Client: What is the target, and where on it does the binder sit? These are the two chains.
Target sequence: MKMIGVYSRTATKDEEAIKLQKEKCLMLIEKGRKVIFFTDNGVSGLENDRDGIAAMFEVARHNALERVIAVEPSRFSRDTNELSRIESDLRKYGVIIQYADTSTSDTVLLH
Starting design: QVQLQESGGGLVQPGGSLRLSCAASGFTLDDYFLRWYRQAPGEEREFVAFILIEFGIINYADSVKGRFTISRDNGKNTLYLQMNSLKPEDTAVYFCVANDFDGNRSWGQGTQVTVSS

Predicted structure:
């Protein structure tokens, strides 16, 4: 039984912003699915060692994630090379990537 | 509130063994994923072991694989790290870290392990 991951990040500690990111991502998830949140609250998108990202990959490489949702790509990283590496590694582990703020072509509707 | 308490550190000779404990309160370990990290003076924190109990997933850093074993007390909220064949390079403060499924994270206070002749 695979989980759906939600990744959230803010550059400065902001619990309400994290909560809003989680809520936007939850809109894309069917009822009854098991959800796991990975959070880096107050961590720059240019940091290389983020515990939320590390935890996400630990779960992903053990085939326990169906997909990971973030509000938009810069949540994973503001470094274009690092973002590409994260996306490539997730896809290598068979994890589908979704972004809640994208256009219709990349969005999974709840119904 | 999640609380973690490590214990079991100490001084041991090379080739010796120690068992670290991580007692959890305020939550059930089955609903979390847990990690052991270590940090030597002046160095960055190093991953040691990971467990996701609900899925039966366990993983170890290459530097400790085959020597360290993560386990838990039957039906209790205590995680263990059995460390065998200890080497001087295993000298560090060892931390357990719990992440709930909501992304909240708690750290223990750390327990010192010193491997020296």

Consultant: The target is a recombinase family protein from Brevibacillus, possibly one domain of it; recombinases cut and rejoin DNA. The binder is a nanobody, numbered here sequentially along the chain. Everything I report, structures and effects alike, is computed, not measured: each effect rests on how a structure prediction model scores the interface. Whether any design really binds is unknown.

The site combines a strand, I36 to D40, with helix residues D51, A55, E58, V59 and H62, plus K22, K34 and M3 nearby. It is greasy in the middle and charged around the edges. In the starting design, the binder's F33 (CDR1) packs on the target's I36, F38 and A55, and its F50 (CDR2) on E58 and V59. Binder residues R35 and R105 form salt bridges with the target's D51. That design is the first incumbent.

Client: Take E54Q in CDR2 with D102M and G103M in CDR3. Would you expect these substitutions to help this binder engage the target?

Consultant: No, the variant is predicted to hinder engagement, so the incumbent stays. E54 forms a salt bridge with the target's K34, and the backbone of D102 hydrogen-bonds K22; G103 only grazes F37 and T39. The variant's pose is too uncertain to read new contacts. Q54 is neutral, so it cannot keep the salt bridge, which may contribute, but the three changes can't be separated.

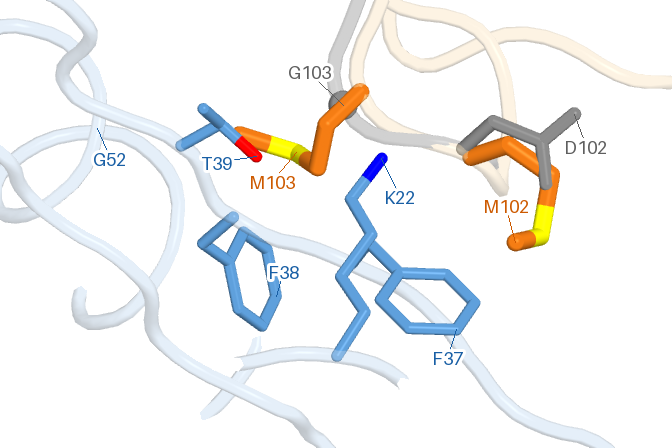
D102M and G103M, with the variant laid onto the earlier design's pose: old side chains gray, new ones orange, and target residues K22, F37, F38, T39 and G52 blue. Dashes in these pictures mark polar contacts in a single prediction; the text follows the consensus of the predictions, so the two can differ.

Client: Next, three CDR3 substitutions: N99Q, F101Q and D102N. Does this set hurt the binder's binding?

Consultant: No, it is predicted to help, and by a large margin. All three carry forward in the new incumbent.

N99 barely met D51; Q99 packs on it and its side chain hydrogen-bonds the backbone of T39. F101 packed on K34 and I36 and paired backbone to backbone with F37. Q101 instead packs on F37, bonds that residue's backbone through its side chain, and reaches K22 and T39 through its own backbone. N102 hydrogen-bonds K22, which D102 reached only by backbone. The pose shifts too, costing R105 its salt bridge with D40 but not the one with D51. A likely reason is that amide side chains can hydrogen-bond where a phenyl ring cannot, though no single change earns the credit.

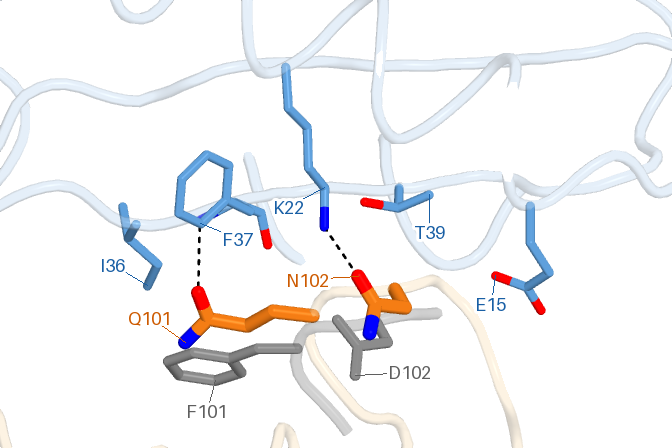
F101Q and D102N, with the old binder laid onto the new pose, near target residues E15, K22, I36, F37 and T39.

Client: On that incumbent, try F55L and I58P in CDR2 with G103S in CDR3. Does the combination reduce the binder's affinity for the target?

Consultant: Yes, predicted affinity drops sharply, and the incumbent stays. F55 packs on the target's M3 and K34, I58 hydrogen-bonds H62 through its backbone, and G103 lightly touches T39. No reliable pose shows what replaces them. Proline lacks the backbone N–H of other residues and stiffens the chain, so I58P is a plausible culprit, but it isn't isolated.

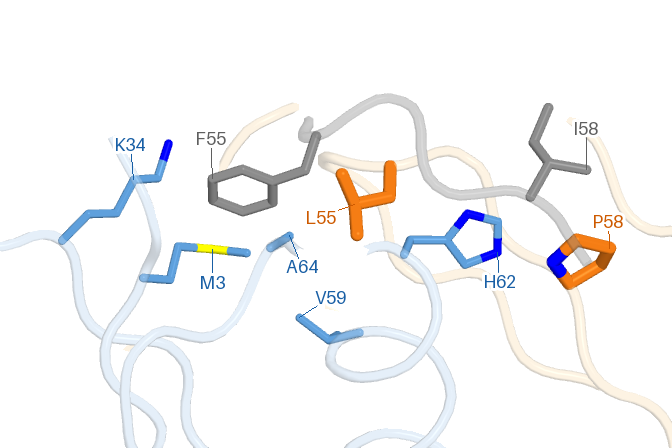
F55L and I58P, with target residues M3, K34, V59, H62 and A64.

Client: What about L52T in CDR2 with R105S in CDR3: does the pair leave binding intact?

Consultant: No, modelled binding is badly impaired, and the incumbent is kept. Position 52 changes little: L52 and T52 both just graze I36 and V59. R105, however, packs on D51 and forms a salt bridge with it, while S105 holds no steady contact. The pose moves, and F33 loses its packing on F38 and A55. Losing the positive charge opposite D51 is the likelier cause, though the two substitutions were made together.

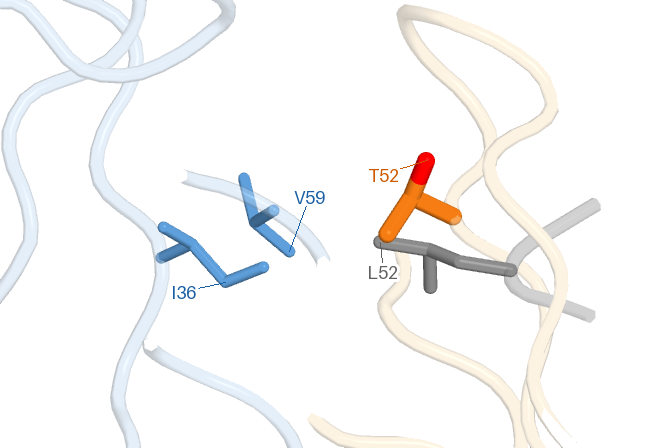
L52T, with target residues I36 and V59.

Client: Then R105K by itself, in CDR3. Is binding to the target preserved in this variant?

Consultant: Preserved and improved, by prediction, so K105 joins the incumbent. The listed contacts don't explain the gain: K105 packs on D51 and forms a salt bridge with it, just as R105 did. What they do show is that lysine keeps the positive charge facing D51.

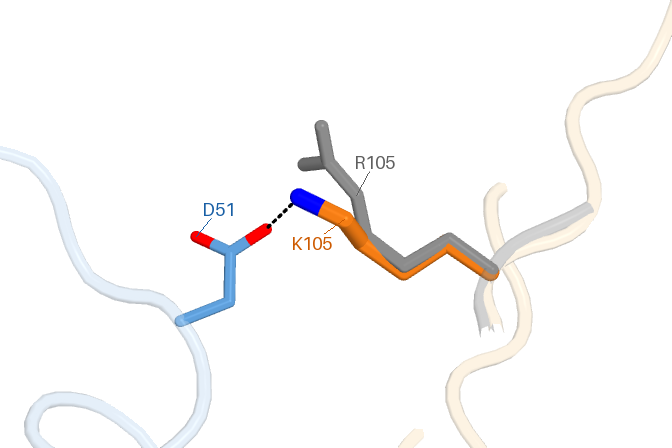
R105K, with target residue D51.

Client: Quick question: does F50R, in CDR2, make the binder bind the target better?

Consultant: No, it is predicted to bind far worse, and the incumbent remains. F50 packs on the target's A55 and E58. The new pose is too unsure to place R50. Arginine could in principle pair with the acidic E58, but that evidently doesn't compensate; a charged side chain probably suits this partly greasy spot poorly.

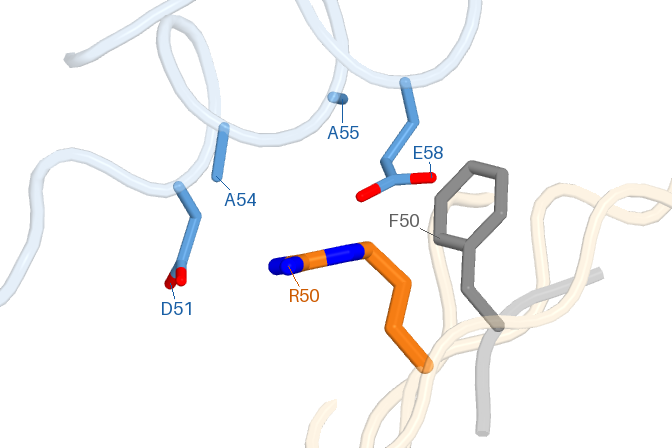
F50R, with target residues D51, A54, A55 and E58.

Client: Suppose R35I in CDR1 is joined by F50K and F55I in CDR2. Would you expect the three to help the binder engage the target?

Consultant: No, they are predicted to hinder engagement severely; nothing carries forward. R35 packs on D51 and its side chain hydrogen-bonds that residue's backbone, F50 sits on A55 and E58, and F55 covers M3 and K34. None of the replacements can be placed with confidence. Isoleucine has no polar side-chain group to replace R35's hydrogen bond, and F50K again puts a charge at position 50, but the shares can't be divided.

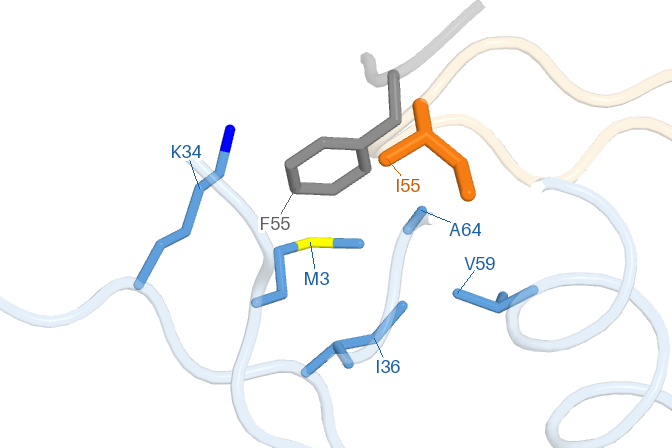
F55I, with target residues M3, K34, I36, V59 and A64.

Client: I57Q in CDR2, together with N102W and G103S in CDR3: does that hurt the binder's binding?

Consultant: Yes, it is predicted to hurt binding badly, and the incumbent stands. I57 packs on V59 and H62, N102 hydrogen-bonds K22, and G103 brushes T39. The replacements have no dependable pose. One possible reason is that the polarity is swapped the wrong way twice, with an amide at a greasy contact and a large, mostly nonpolar ring beside a lysine.

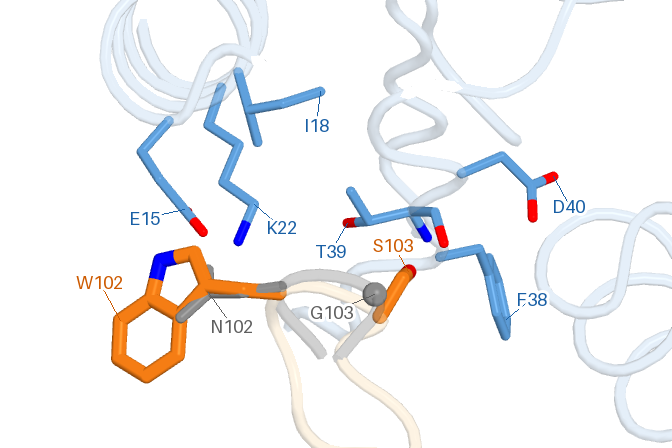
N102W and G103S, with the variant laid onto the earlier design's pose, near target residues E15, I18, K22, F38, T39 and D40.

Client: Now F55W alone, in CDR2. Does it reduce the binder's affinity for the target?

Consultant: No, predicted affinity stays about where it was, and with no gain the incumbent keeps F55. W55 packs on M3 and K34 exactly as F55 does. Both are large aromatics, which probably explains why the exchange is neutral.

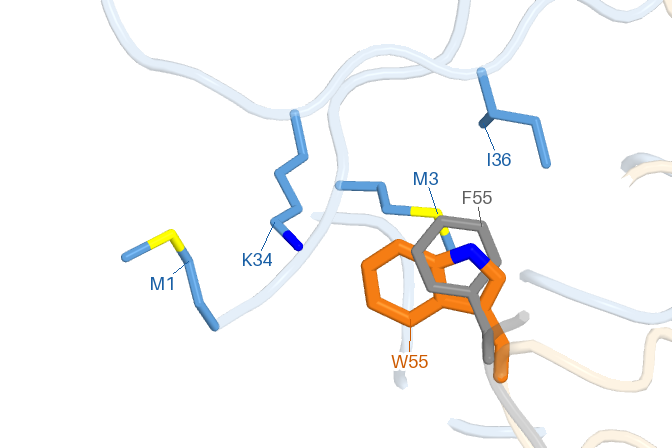
F55W, with target residues M1, M3, K34 and I36.

Client: Does the CDR2 pair F55L and N59Y leave binding intact?

Consultant: No, it impairs predicted binding, though not as drastically as some variants, and the incumbent stays. L55 still packs on M3 but loses K34. N59 hydrogen-bonds and packs on E58; Y59 turns to R61 instead. R35 gains a salt bridge with E58, while F50 loses A55. The smaller, non-aromatic side chain at 55 and the lost hydrogen bond at 59 may both matter.

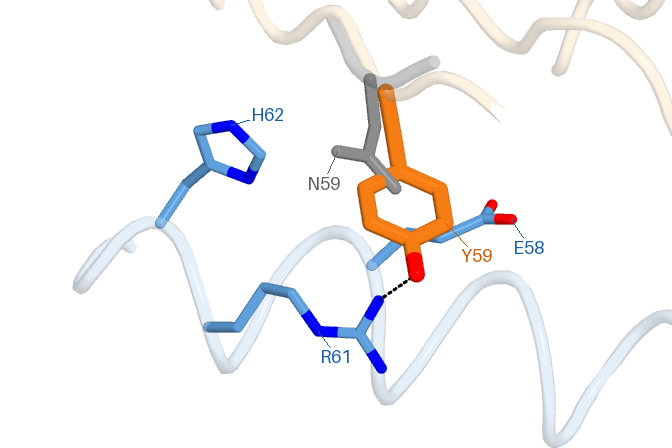
N59Y, with target residues E58, R61 and H62.

Client: And F50P with F55M, also in CDR2: is binding to the target preserved in that variant?

Consultant: No, it is greatly reduced in the predictions, so the incumbent is unchanged. F50 gives up its place on A55 and E58, and F55 its place on M3 and K34, with no trustworthy pose for either replacement. Both substitutions remove an aromatic ring, a plausible shared reason, but neither is tested alone here.

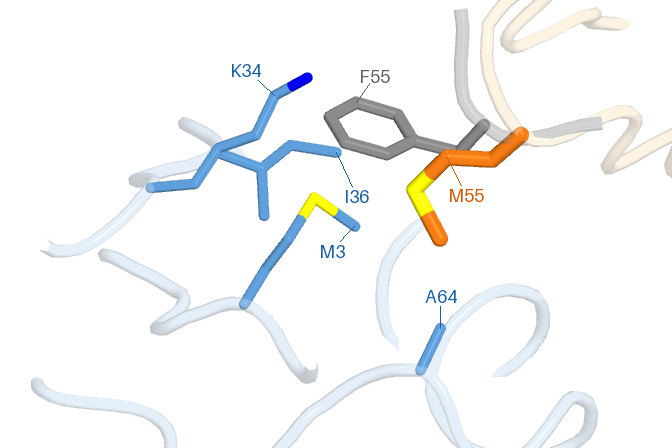
F55M, with target residues M3, K34, I36 and A64.

Client: Quick one: does F33L in CDR1 with F55Y in CDR2 make the binder bind the target better?

Consultant: No, it is predicted to bind far worse, and neither change is kept. F33 packs on I36, F38 and A55, at the greasy center of the site; F55 packs on M3 and K34. The new side chains can't be placed reliably. Leucine is nonpolar but smaller and has no ring, so it may fill the center less well. Tyrosine at least keeps its ring.

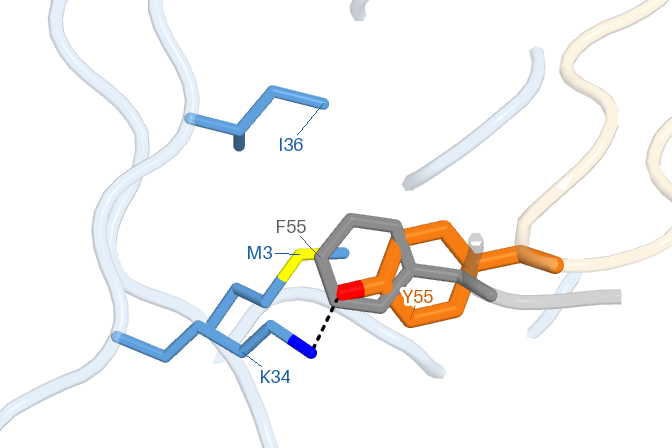
F55Y, with target residues M3, K34 and I36.

Client: Would you expect F33L to help engagement if it comes with G103N in CDR3 instead?

Consultant: No, this variant too is predicted to hinder engagement strongly, and the incumbent holds. F33 has the same three partners at stake, and G103 has only its light touch on T39. Again there is no firm pose. Loss of the ring at 33 could explain the result, but N103 also adds a side chain where glycine has none.

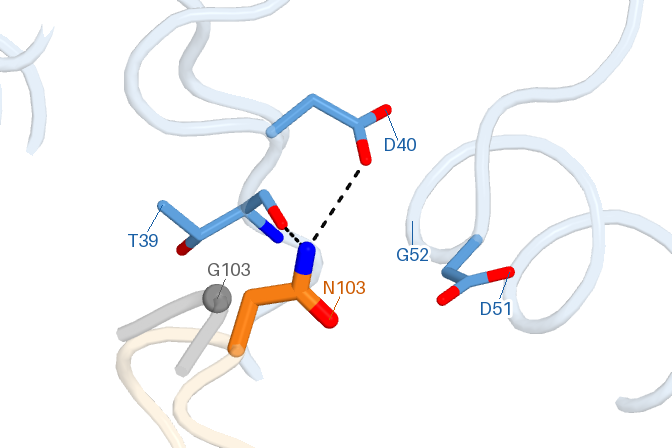
G103N, with target residues T39, D40, D51 and G52.

Client: Back to CDR2, with F50Y alone. Does it hurt the binder's binding?

Consultant: Yes, it is predicted to hurt binding badly, and F50 stays in the incumbent. Tyrosine keeps the ring that packs on A55 and E58 and adds a hydroxyl, yet the model can't settle on a pose. That extra polar group is probably unwelcome here.

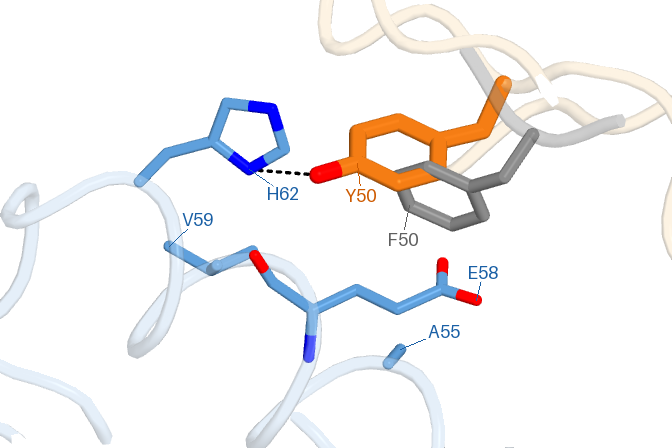
F50Y, with target residues A55, E58, V59 and H62.

Client: Does Q101Y, in CDR3, reduce the binder's affinity for the target?

Consultant: Yes, by a wide margin in the predictions; the incumbent keeps Q101. Y101 packs on I36 and pairs backbone to backbone with F37, much as the original F101 did. It gives up the backbone hydrogen bonds to K22 and T39 and the side-chain bond to F37's backbone. Those lost polar contacts probably outweigh the added packing.

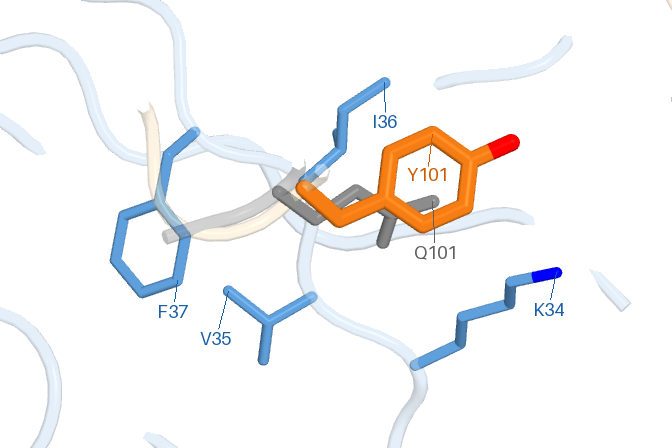
Q101Y, with the old binder laid onto the new pose, near target residues K34, V35, I36 and F37.

Client: F50L alone, then. Does it leave binding intact?

Consultant: No, predicted binding is severely impaired, and the incumbent stays. Leucine is as nonpolar as phenylalanine but lacks the ring, and no confident placement on A55 or E58 emerges. Alongside F50Y, this suggests that position 50 needs a side chain both aromatic and nonpolar.

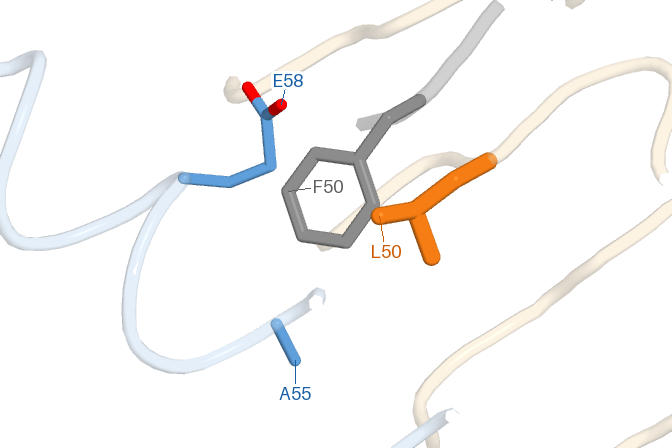
F50L, with target residues A55 and E58.

Client: Combine F33L and R35K in CDR1 with N102T in CDR3. Is binding to the target preserved in the variant?

Consultant: No, it's much reduced by prediction, and the incumbent remains. Here the contacts can be read. L33 keeps I36 but loses F38 and A55, K35 only skims D51, and T102 trades its hydrogen bond with K22 for a faint touch on F37. The pose shifts, and N59 loses its bond to E58. L33's smaller reach fits the idea that a ring is needed there, though all three positions weaken together.

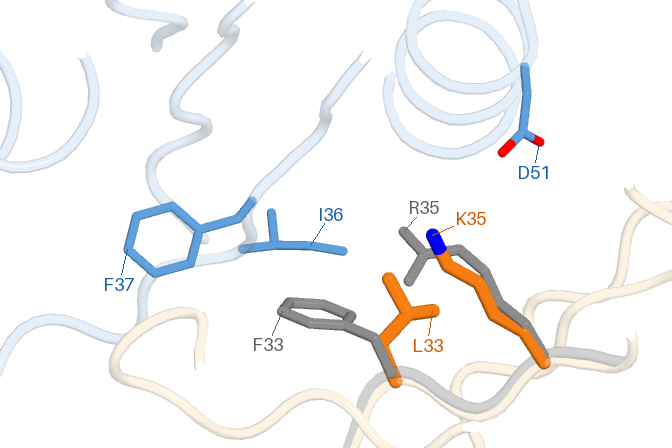
F33L and R35K, with the old binder laid onto the new pose, near target residues I36, F37 and D51.

Client: Quick question on F55Y with N59S, both in CDR2: does the pair make the binder bind the target better?

Consultant: Yes, predicted binding goes up, and both substitutions enter the incumbent. Y55 packs on M3 and K34 as F55 did. S59 keeps the hydrogen bond to E58 but drops the packing. The contacts don't account for the gain, and the two effects can't be separated; they show only that the key interactions survive.

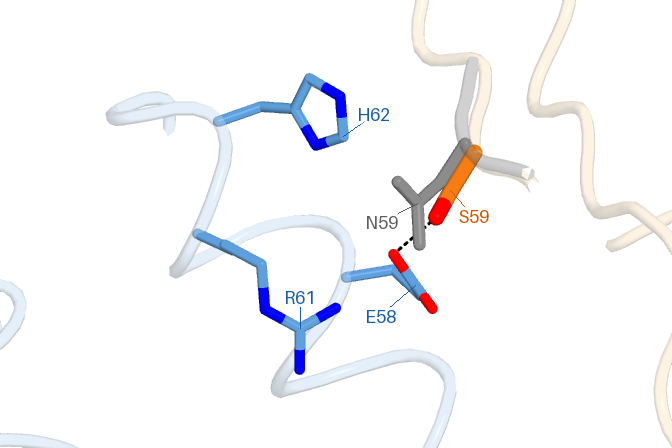
N59S, with target residues E58, R61 and H62.

Client: Where does that leave the design?

Consultant: This last incumbent is the overall best, predicted to be far better than the start. It carries N99Q, F101Q, D102N, R105K, F55Y and N59S.
Final design: QVQLQESGGGLVQPGGSLRLSCAASGFTLDDYFLRWYRQAPGEEREFVAFILIEYGIISYADSVKGRFTISRDNGKNTLYLQMNSLKPEDTAVYFCVAQDQNGNKSWGQGTQVTVSS

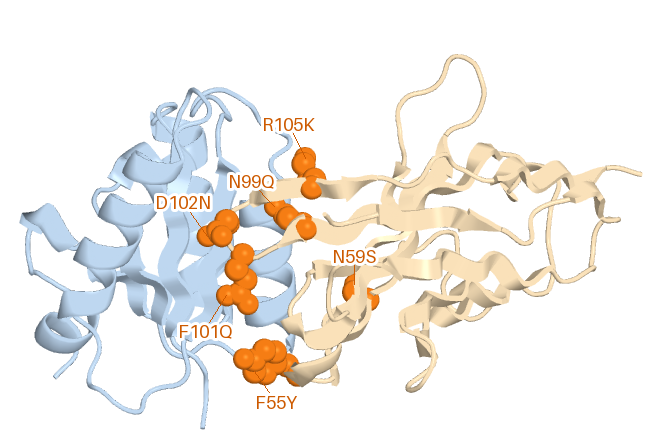
The whole final complex, with the target pale blue, the binder pale orange, and side chains that differ from the start shown as orange spheres.

Client: So what does this target want from a binder?

Consultant: The predictions favor an aromatic, nonpolar core with polar and charged contacts around it. F50, against A55 and E58, is the clearest case: R, Y and L each fail there alone. F33, on I36, F38 and A55, looks similar, since every variant with F33L does far worse, though always in company. Position 55, over M3 and K34, accepts F, W or Y; the variants with L, I or M there all lose, but none tests them alone.

Around that core, position 105 wants a positive charge facing D51, and lysine is favored over arginine. R35 also serves D51, and both variants that replace it fail, with other changes present. In CDR3, Q101 is worth keeping for its hydrogen bonds to the strand and K22, with Q99 and N102 in support. At 59, a small polar residue that hydrogen-bonds E58 looks better than tyrosine.

Avoid charge at position 50 and a bulky aromatic at 101. Be wary of proline at 50 or 58, and of replacing G103: every variant that does so loses, though never on that change alone.